Designing a minibinder for a Fusobacterium PH domain-containing protein

The target is a PH domain-containing protein from Fusobacterium: MSIPAELLNIVFVEELKATPPEIEKMLVNGERVIASFKSLRDIGAITNKRIIYFNKQGLIGKKIEAYSIPLRSIDMFSSENAGIIDFTTEFQLWTKVGVMKMSFPKKVDVHNIIRAFSEYIL

The starting binder is: MEGIEIKIEDLRLTIRDPYSRAKEYEAKLPKNGIIVYRSKNQVIIFTAKTYKDKKGEEVTPVRVEVFER

All structures and binding effects described here are computed predictions, and none has been measured.

Does the binder variant with Arg21→Gln, Asn32→Tyr, Ile34→Asn and Val43→Trp outperform its parent, the best design so far, at predicted binding?

Result: No, it underperforms badly, and the starting design stays. In the parent, Arg21 forms a salt bridge with target Asp75, Ile34 pairs its backbone with target Ser79, and Val43 rests against target Leu122. The variant cannot be placed reliably on the target, so its contacts are unknown and no single mutation can be blamed.

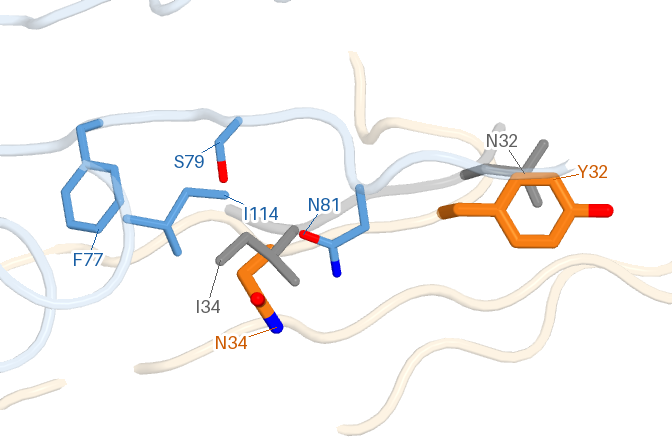
Ile34→Asn and Asn32→Tyr near target Phe77, Ser79, Asn81 and Ile114, with old side chains gray, new ones orange and target residues blue. Only one of the repeated predictions is pictured each time, with dashes for its possible hydrogen bonds; the text follows the consensus of the predictions, so the two can differ.

Is predicted binding better after Arg38→Ile, or not?

Result: Better, yes, and this variant becomes the parent. Position 38 lies on the binder's fourth strand, which pairs with the target's Asp75–Ser79 strand. Isoleucine gives up arginine's hydrogen bond to the target Arg72 backbone but keeps the pairing with Asp75. It also packs against target Asp75 and Phe77 as well as Ile121, which may explain the gain. Elsewhere, binder Asn32 now meets target Ile84.

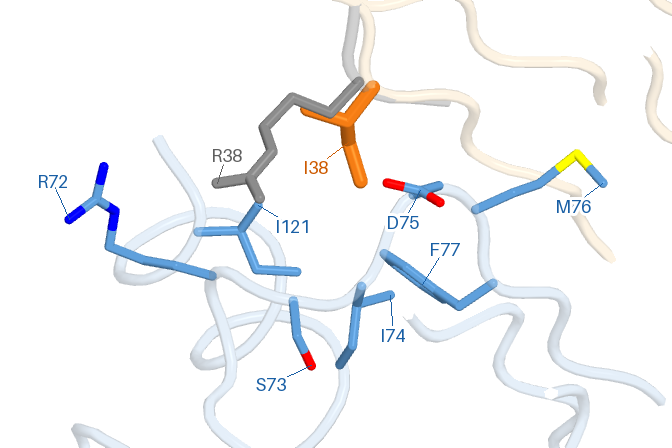
Arg38→Ile with target Arg72, Asp75, Phe77 and Ile121.

Would Leu11→Gly with Ile34→Phe hurt how this binder sticks to the target?

Result: No, it should help, and both mutations carry forward. Loop position 11 has no lasting target contact either way. Phe34 keeps the backbone pairing with target Ser79 and adds packing against Phe77, Ser79 and Ile114, while binder Lys31 and Asn32 gain backbone hydrogen bonds to target Glu80. A larger ring covering nonpolar surface is the likelier cause, though it is not tested alone.

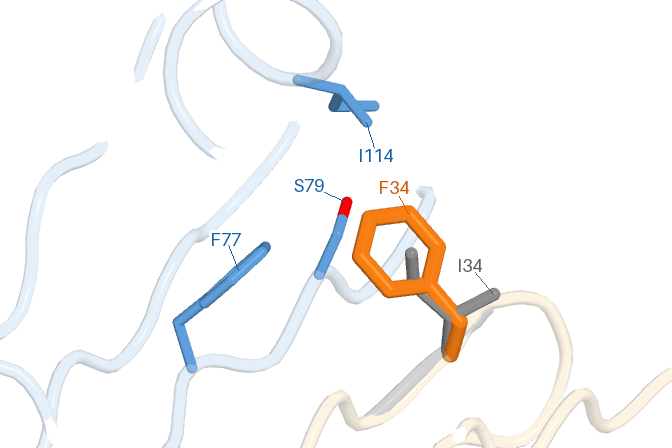
Ile34→Phe with target Phe77, Ser79 and Ile114.

Does the Arg21→Ile, Ile38→Val variant outperform the parent at predicted binding?

Result: No, it falls far short. Loop residue 21 loses its salt bridge with target Asp75 and its contact with Lys96. The shorter Val38 keeps its backbone pairing but no longer packs against target Asp75, Phe77, Ile121 or Leu122. Either loss could matter.

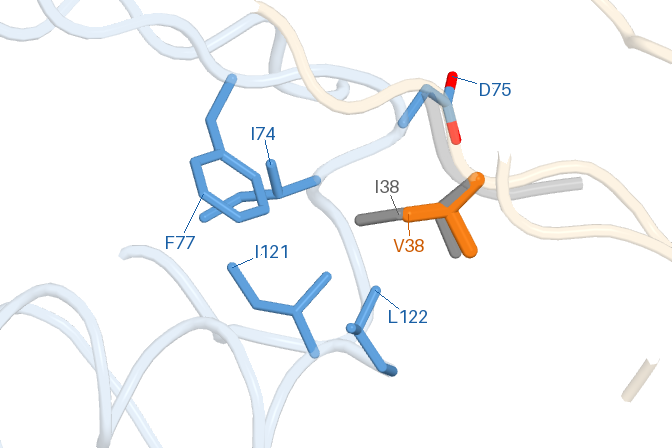
Ile38→Val with target Asp75, Phe77, Ile121 and Leu122.

Is predicted binding better after Ile38→Lys, or not?

Result: It's worse, so Ile38 stays. Lysine hydrogen-bonds to the backbones of target Arg72 and Ile121 and still lies against Ile121, but it loses the packing with Asp75, Phe77 and Leu122. In this parent, the new polar bonds apparently do not repay that loss.

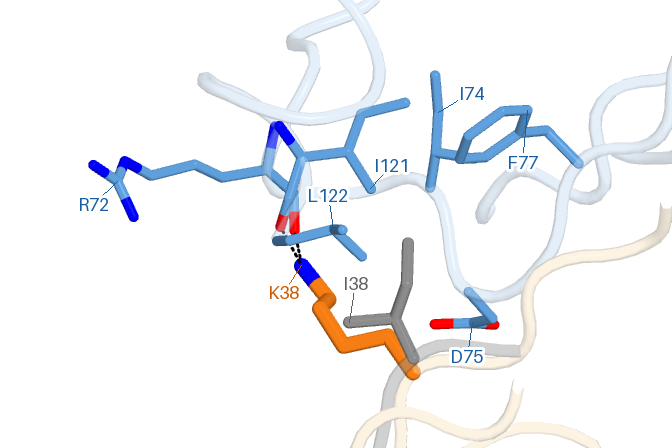
Ile38→Lys with target Arg72, Asp75, Phe77, Ile121 and Leu122.

Would Tyr25→Phe, Lys31→Gln, Ile38→Leu and Arg69→Gln together hurt binding?

Result: Yes, they are predicted to hurt a great deal. Without its hydroxyl, residue 25 on the third strand loses the hydrogen bond to target Asp75, and its contact with Trp94 goes too. Leu38 misses target Phe77. Gln31 keeps the backbone bond to target Glu80, and residue 69 only grazes the target either way. Positions 25 and 38 are the main suspects.

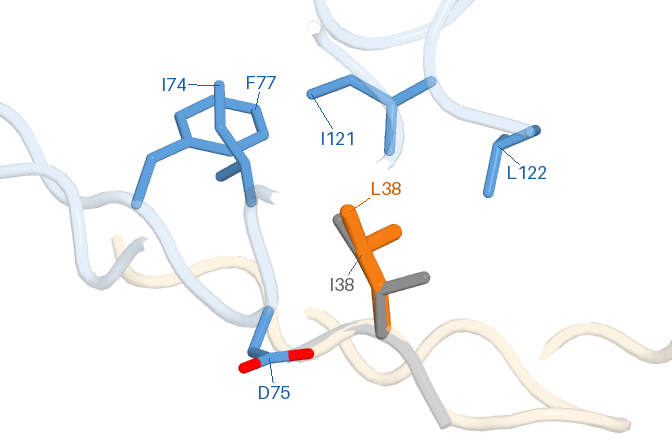
Ile38→Leu with target Asp75, Phe77, Ile121 and Leu122.

Does the variant with Asn32→Leu, Ile38→Trp, Val43→Ser and Arg69→Val outperform the parent at predicted binding?

Result: No, it does far worse, and its position on the target is uncertain. In the parent, Asn32 bonds with target Glu80 and Asn81, while Ile38 and Val43 both cover target Leu122. Tryptophan may be too bulky and serine too polar for that patch, but this is conjecture.

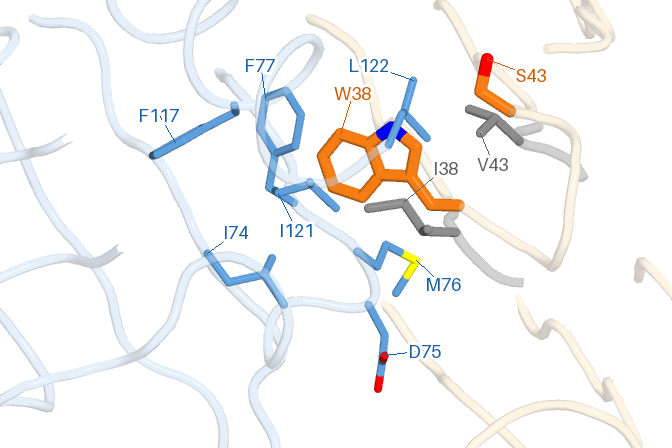
Ile38→Trp and Val43→Ser near target Phe77, Phe117, Ile121 and Leu122.

Is predicted binding better after Arg63→Lys, or not?

Result: Not better; it is about the same, and the parent is kept. This position on the seventh strand makes no consistent target contact with either side chain, and the swap preserves the positive charge.

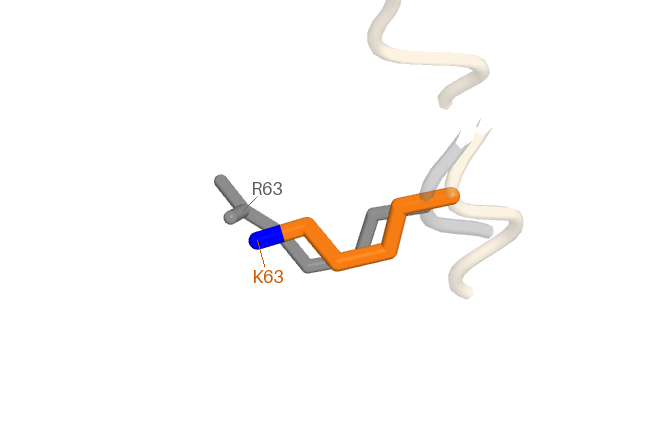
Arg63→Lys, with no target residue near enough to draw.

Would Arg21→Tyr, Tyr25→Phe, Val36→Tyr and Tyr37→Arg together hurt binding?

Result: Yes, the predicted harm is large. Tyr36 gains a hydrogen bond to target Ser118 and packing with Ser118 and Ile121. However, residues 21 and 25 both lose their polar links to target Asp75, and Arg37 only brushes target Met76, against which tyrosine packed. These losses seem to outweigh any benefit from Tyr36.

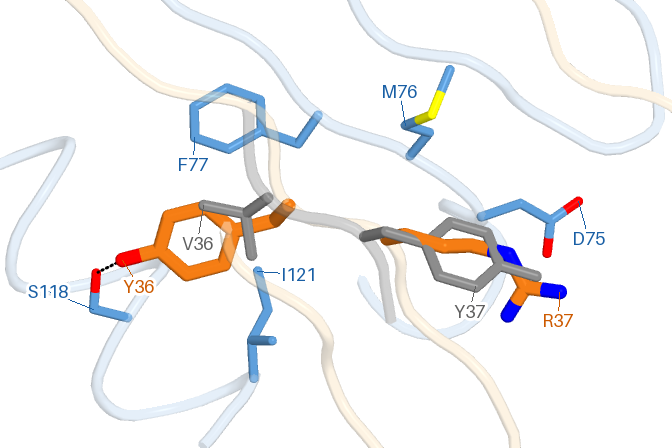
Val36→Tyr and Tyr37→Arg with target Asp75, Met76, Phe77, Ser118 and Ile121.

Does the Tyr25→His, Phe34→Leu variant outperform the parent at predicted binding?

Result: No, it underperforms by a wide margin. His25 still hydrogen-bonds to target Asp75 but no longer reaches Trp94. Leu34 keeps the backbone pairing and loses the packing with target Phe77, Ser79 and Ile114. This suggests that large rings matter at one or both positions.

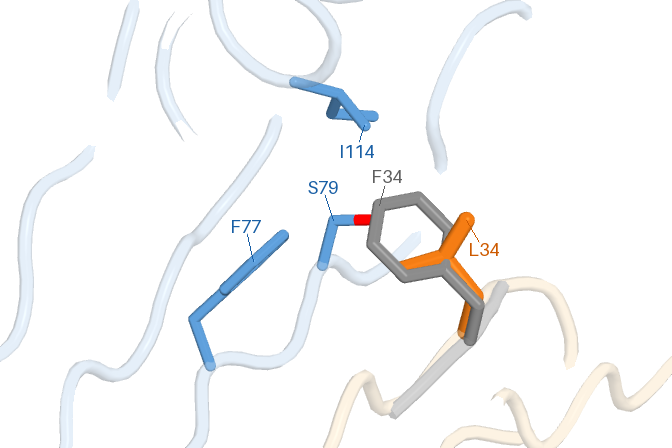
Phe34→Leu with target Phe77, Ser79 and Ile114.

Is predicted binding better after Lys28→Glu, Ile38→Lys, Gln42→Tyr and Glu65→Arg, or not?

Result: Better, yes, and all four enter the new parent. Lys38 loses isoleucine's packing with target Asp75 and Phe77 but hydrogen-bonds to the backbones of Arg72, Ile74 and Ile121. Unlike the lone lysine mutation, it also stays against target Leu122, which binder Val36 now meets too. Positions 28, 42 and 65 have no persistent target contact before or after. Since Ile38→Lys alone was worse, one or more of them presumably helps indirectly, though the contacts do not show how.

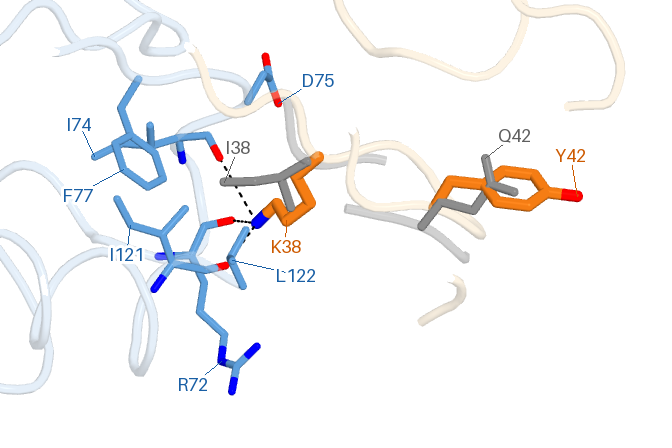
Ile38→Lys and Gln42→Tyr, shown with target Arg72, Ile74, Asp75, Ile121 and Leu122.

Would Tyr25→Asn hurt how this binder sticks to the target?

Result: Yes, it is predicted to hurt severely. Tyrosine hydrogen-bonds to target Asp75 and lays its ring against Asp75, Met76 and Trp94. The short asparagine keeps only the Met76 contact. Together with the phenylalanine and histidine variants, this suggests that the site needs both a long aromatic side chain and a hydrogen-bond donor.

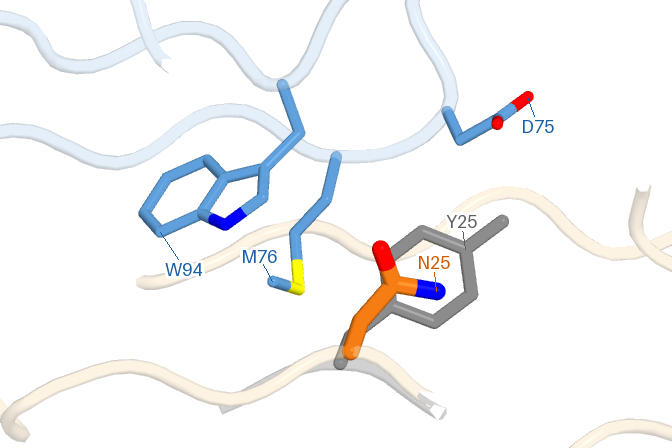
Tyr25→Asn with target Asp75, Met76 and Trp94.

Does the Tyr37→Met variant outperform the parent at predicted binding?

Result: No, it underperforms. Both side chains pack against target Met76, but binder Pro30 loses contact with target Glu80, and binder Lys38 loses its bond to target Ile74. The rigid ring may hold the surrounding interface in place better than flexible methionine does.

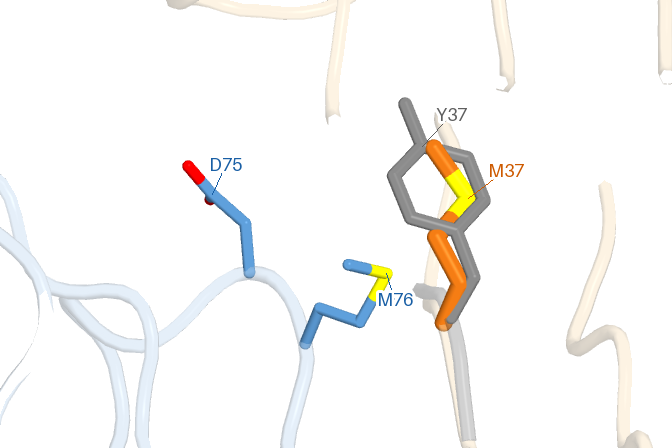
Tyr37→Met with target Asp75 and Met76.

Is predicted binding better after Asn32→Asp, or not?

Result: It's much worse. This loop residue keeps its backbone bonds with target Glu80 and Asn81 but loses its packing against Ile84. Farther off, binder Lys38 loses its bonds to target Ile74 and Ile121, and binder Val36 leaves target Leu122, although Val43 picks up target Ile121. A negative charge near Glu80 and the nonpolar Ile84 may shift the whole binder.

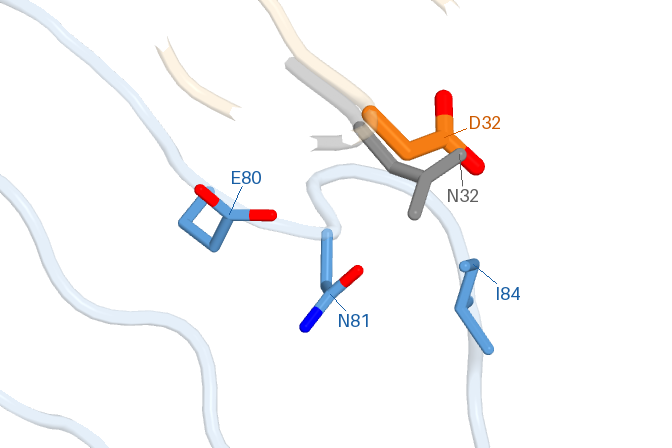
Asn32→Asp with target Glu80, Asn81 and Ile84.

Would Ala27→Asn hurt how this binder sticks to the target?

Result: Yes, a large loss is predicted. Both residues, on the third strand, touch target Trp94, and the only contact lost is between binder Pro30 and target Glu80. That hardly explains so big a drop. A larger, polar side chain may fit poorly against the tryptophan ring.

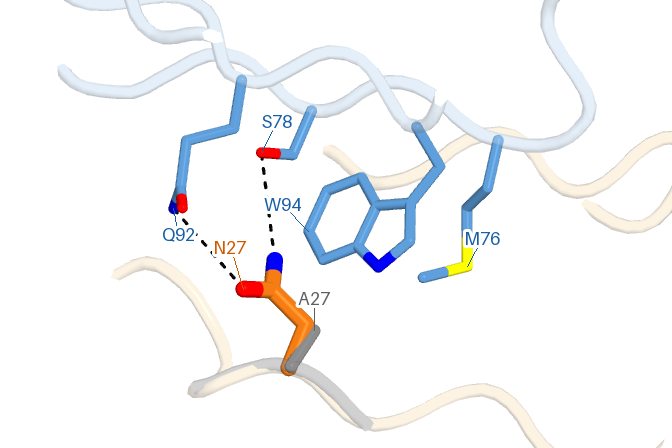
Ala27→Asn with target Met76, Ser78, Gln92 and Trp94.

Does the Lys38→Asp variant outperform the parent at predicted binding?

Result: No, it does far worse. Aspartate keeps only the backbone pairing with target Asp75, losing the bonds to Arg72, Ile74 and Ile121 and the packing with Ile121 and Leu122. Binder Val36 also leaves target Leu122, while Val43 gains target Ile121. Aspartate is short and cannot donate hydrogen bonds to backbone carbonyls as lysine can, and nearby Asp75 probably repels it.

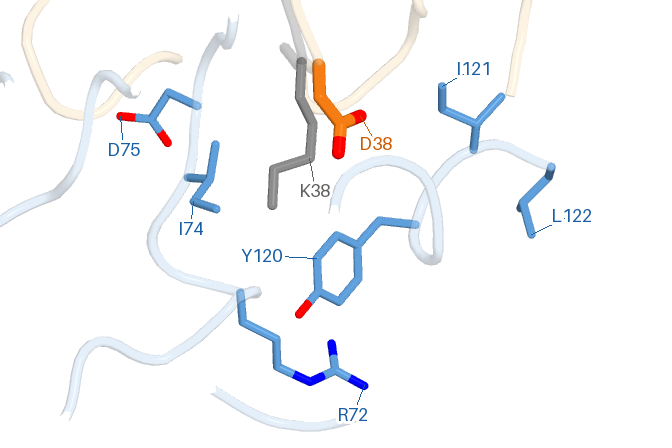
Lys38→Asp with target Arg72, Ile74, Asp75, Ile121 and Leu122.

The best design carries Leu11→Gly, Lys28→Glu, Ile34→Phe, Arg38→Lys, Gln42→Tyr and Glu65→Arg. It has a confidently modelled interface and is predicted to bind far better than the starting binder.

Its sequence is: MEGIEIKIEDGRLTIRDPYSRAKEYEAELPKNGFIVYKSKNYVIIFTAKTYKDKKGEEVTPVRVRVFER

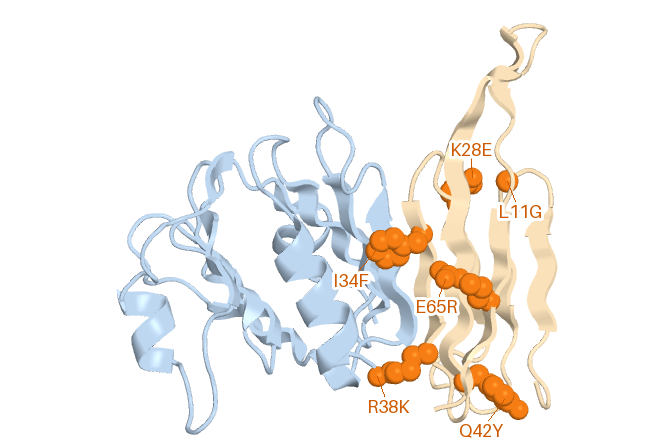
The final complex, with the target pale blue, the binder pale orange and side chains that differ from the start as orange spheres.

The predictions favor a binder that pairs residues 34, 36 and 38 along target Ser79, Phe77 and Asp75. On one face of this strand, they favor phenylalanine at 34 over target Phe77 and Ile114, with Val36 and Val43 against target Leu122. Position 38 suits either isoleucine, which reaches target Phe77, or lysine, which bonds to the target backbone but comes out ahead only alongside other mutations. On the other face, they favor Tyr37 on target Met76, Tyr25 spanning target Asp75, Met76 and Trp94, and a small Ala27 against Trp94. In the loops, they favor a neutral Asn32 by target Glu80 and Ile84, and Arg21 paired with target Asp75, although Arg21 is never replaced alone.

The predictions argue against aspartate at binder positions 32 or 38, asparagine at 25 or 27 and, less strongly, methionine at 37. Every variant that gives up a side-chain bond to target Asp75 also fares poorly.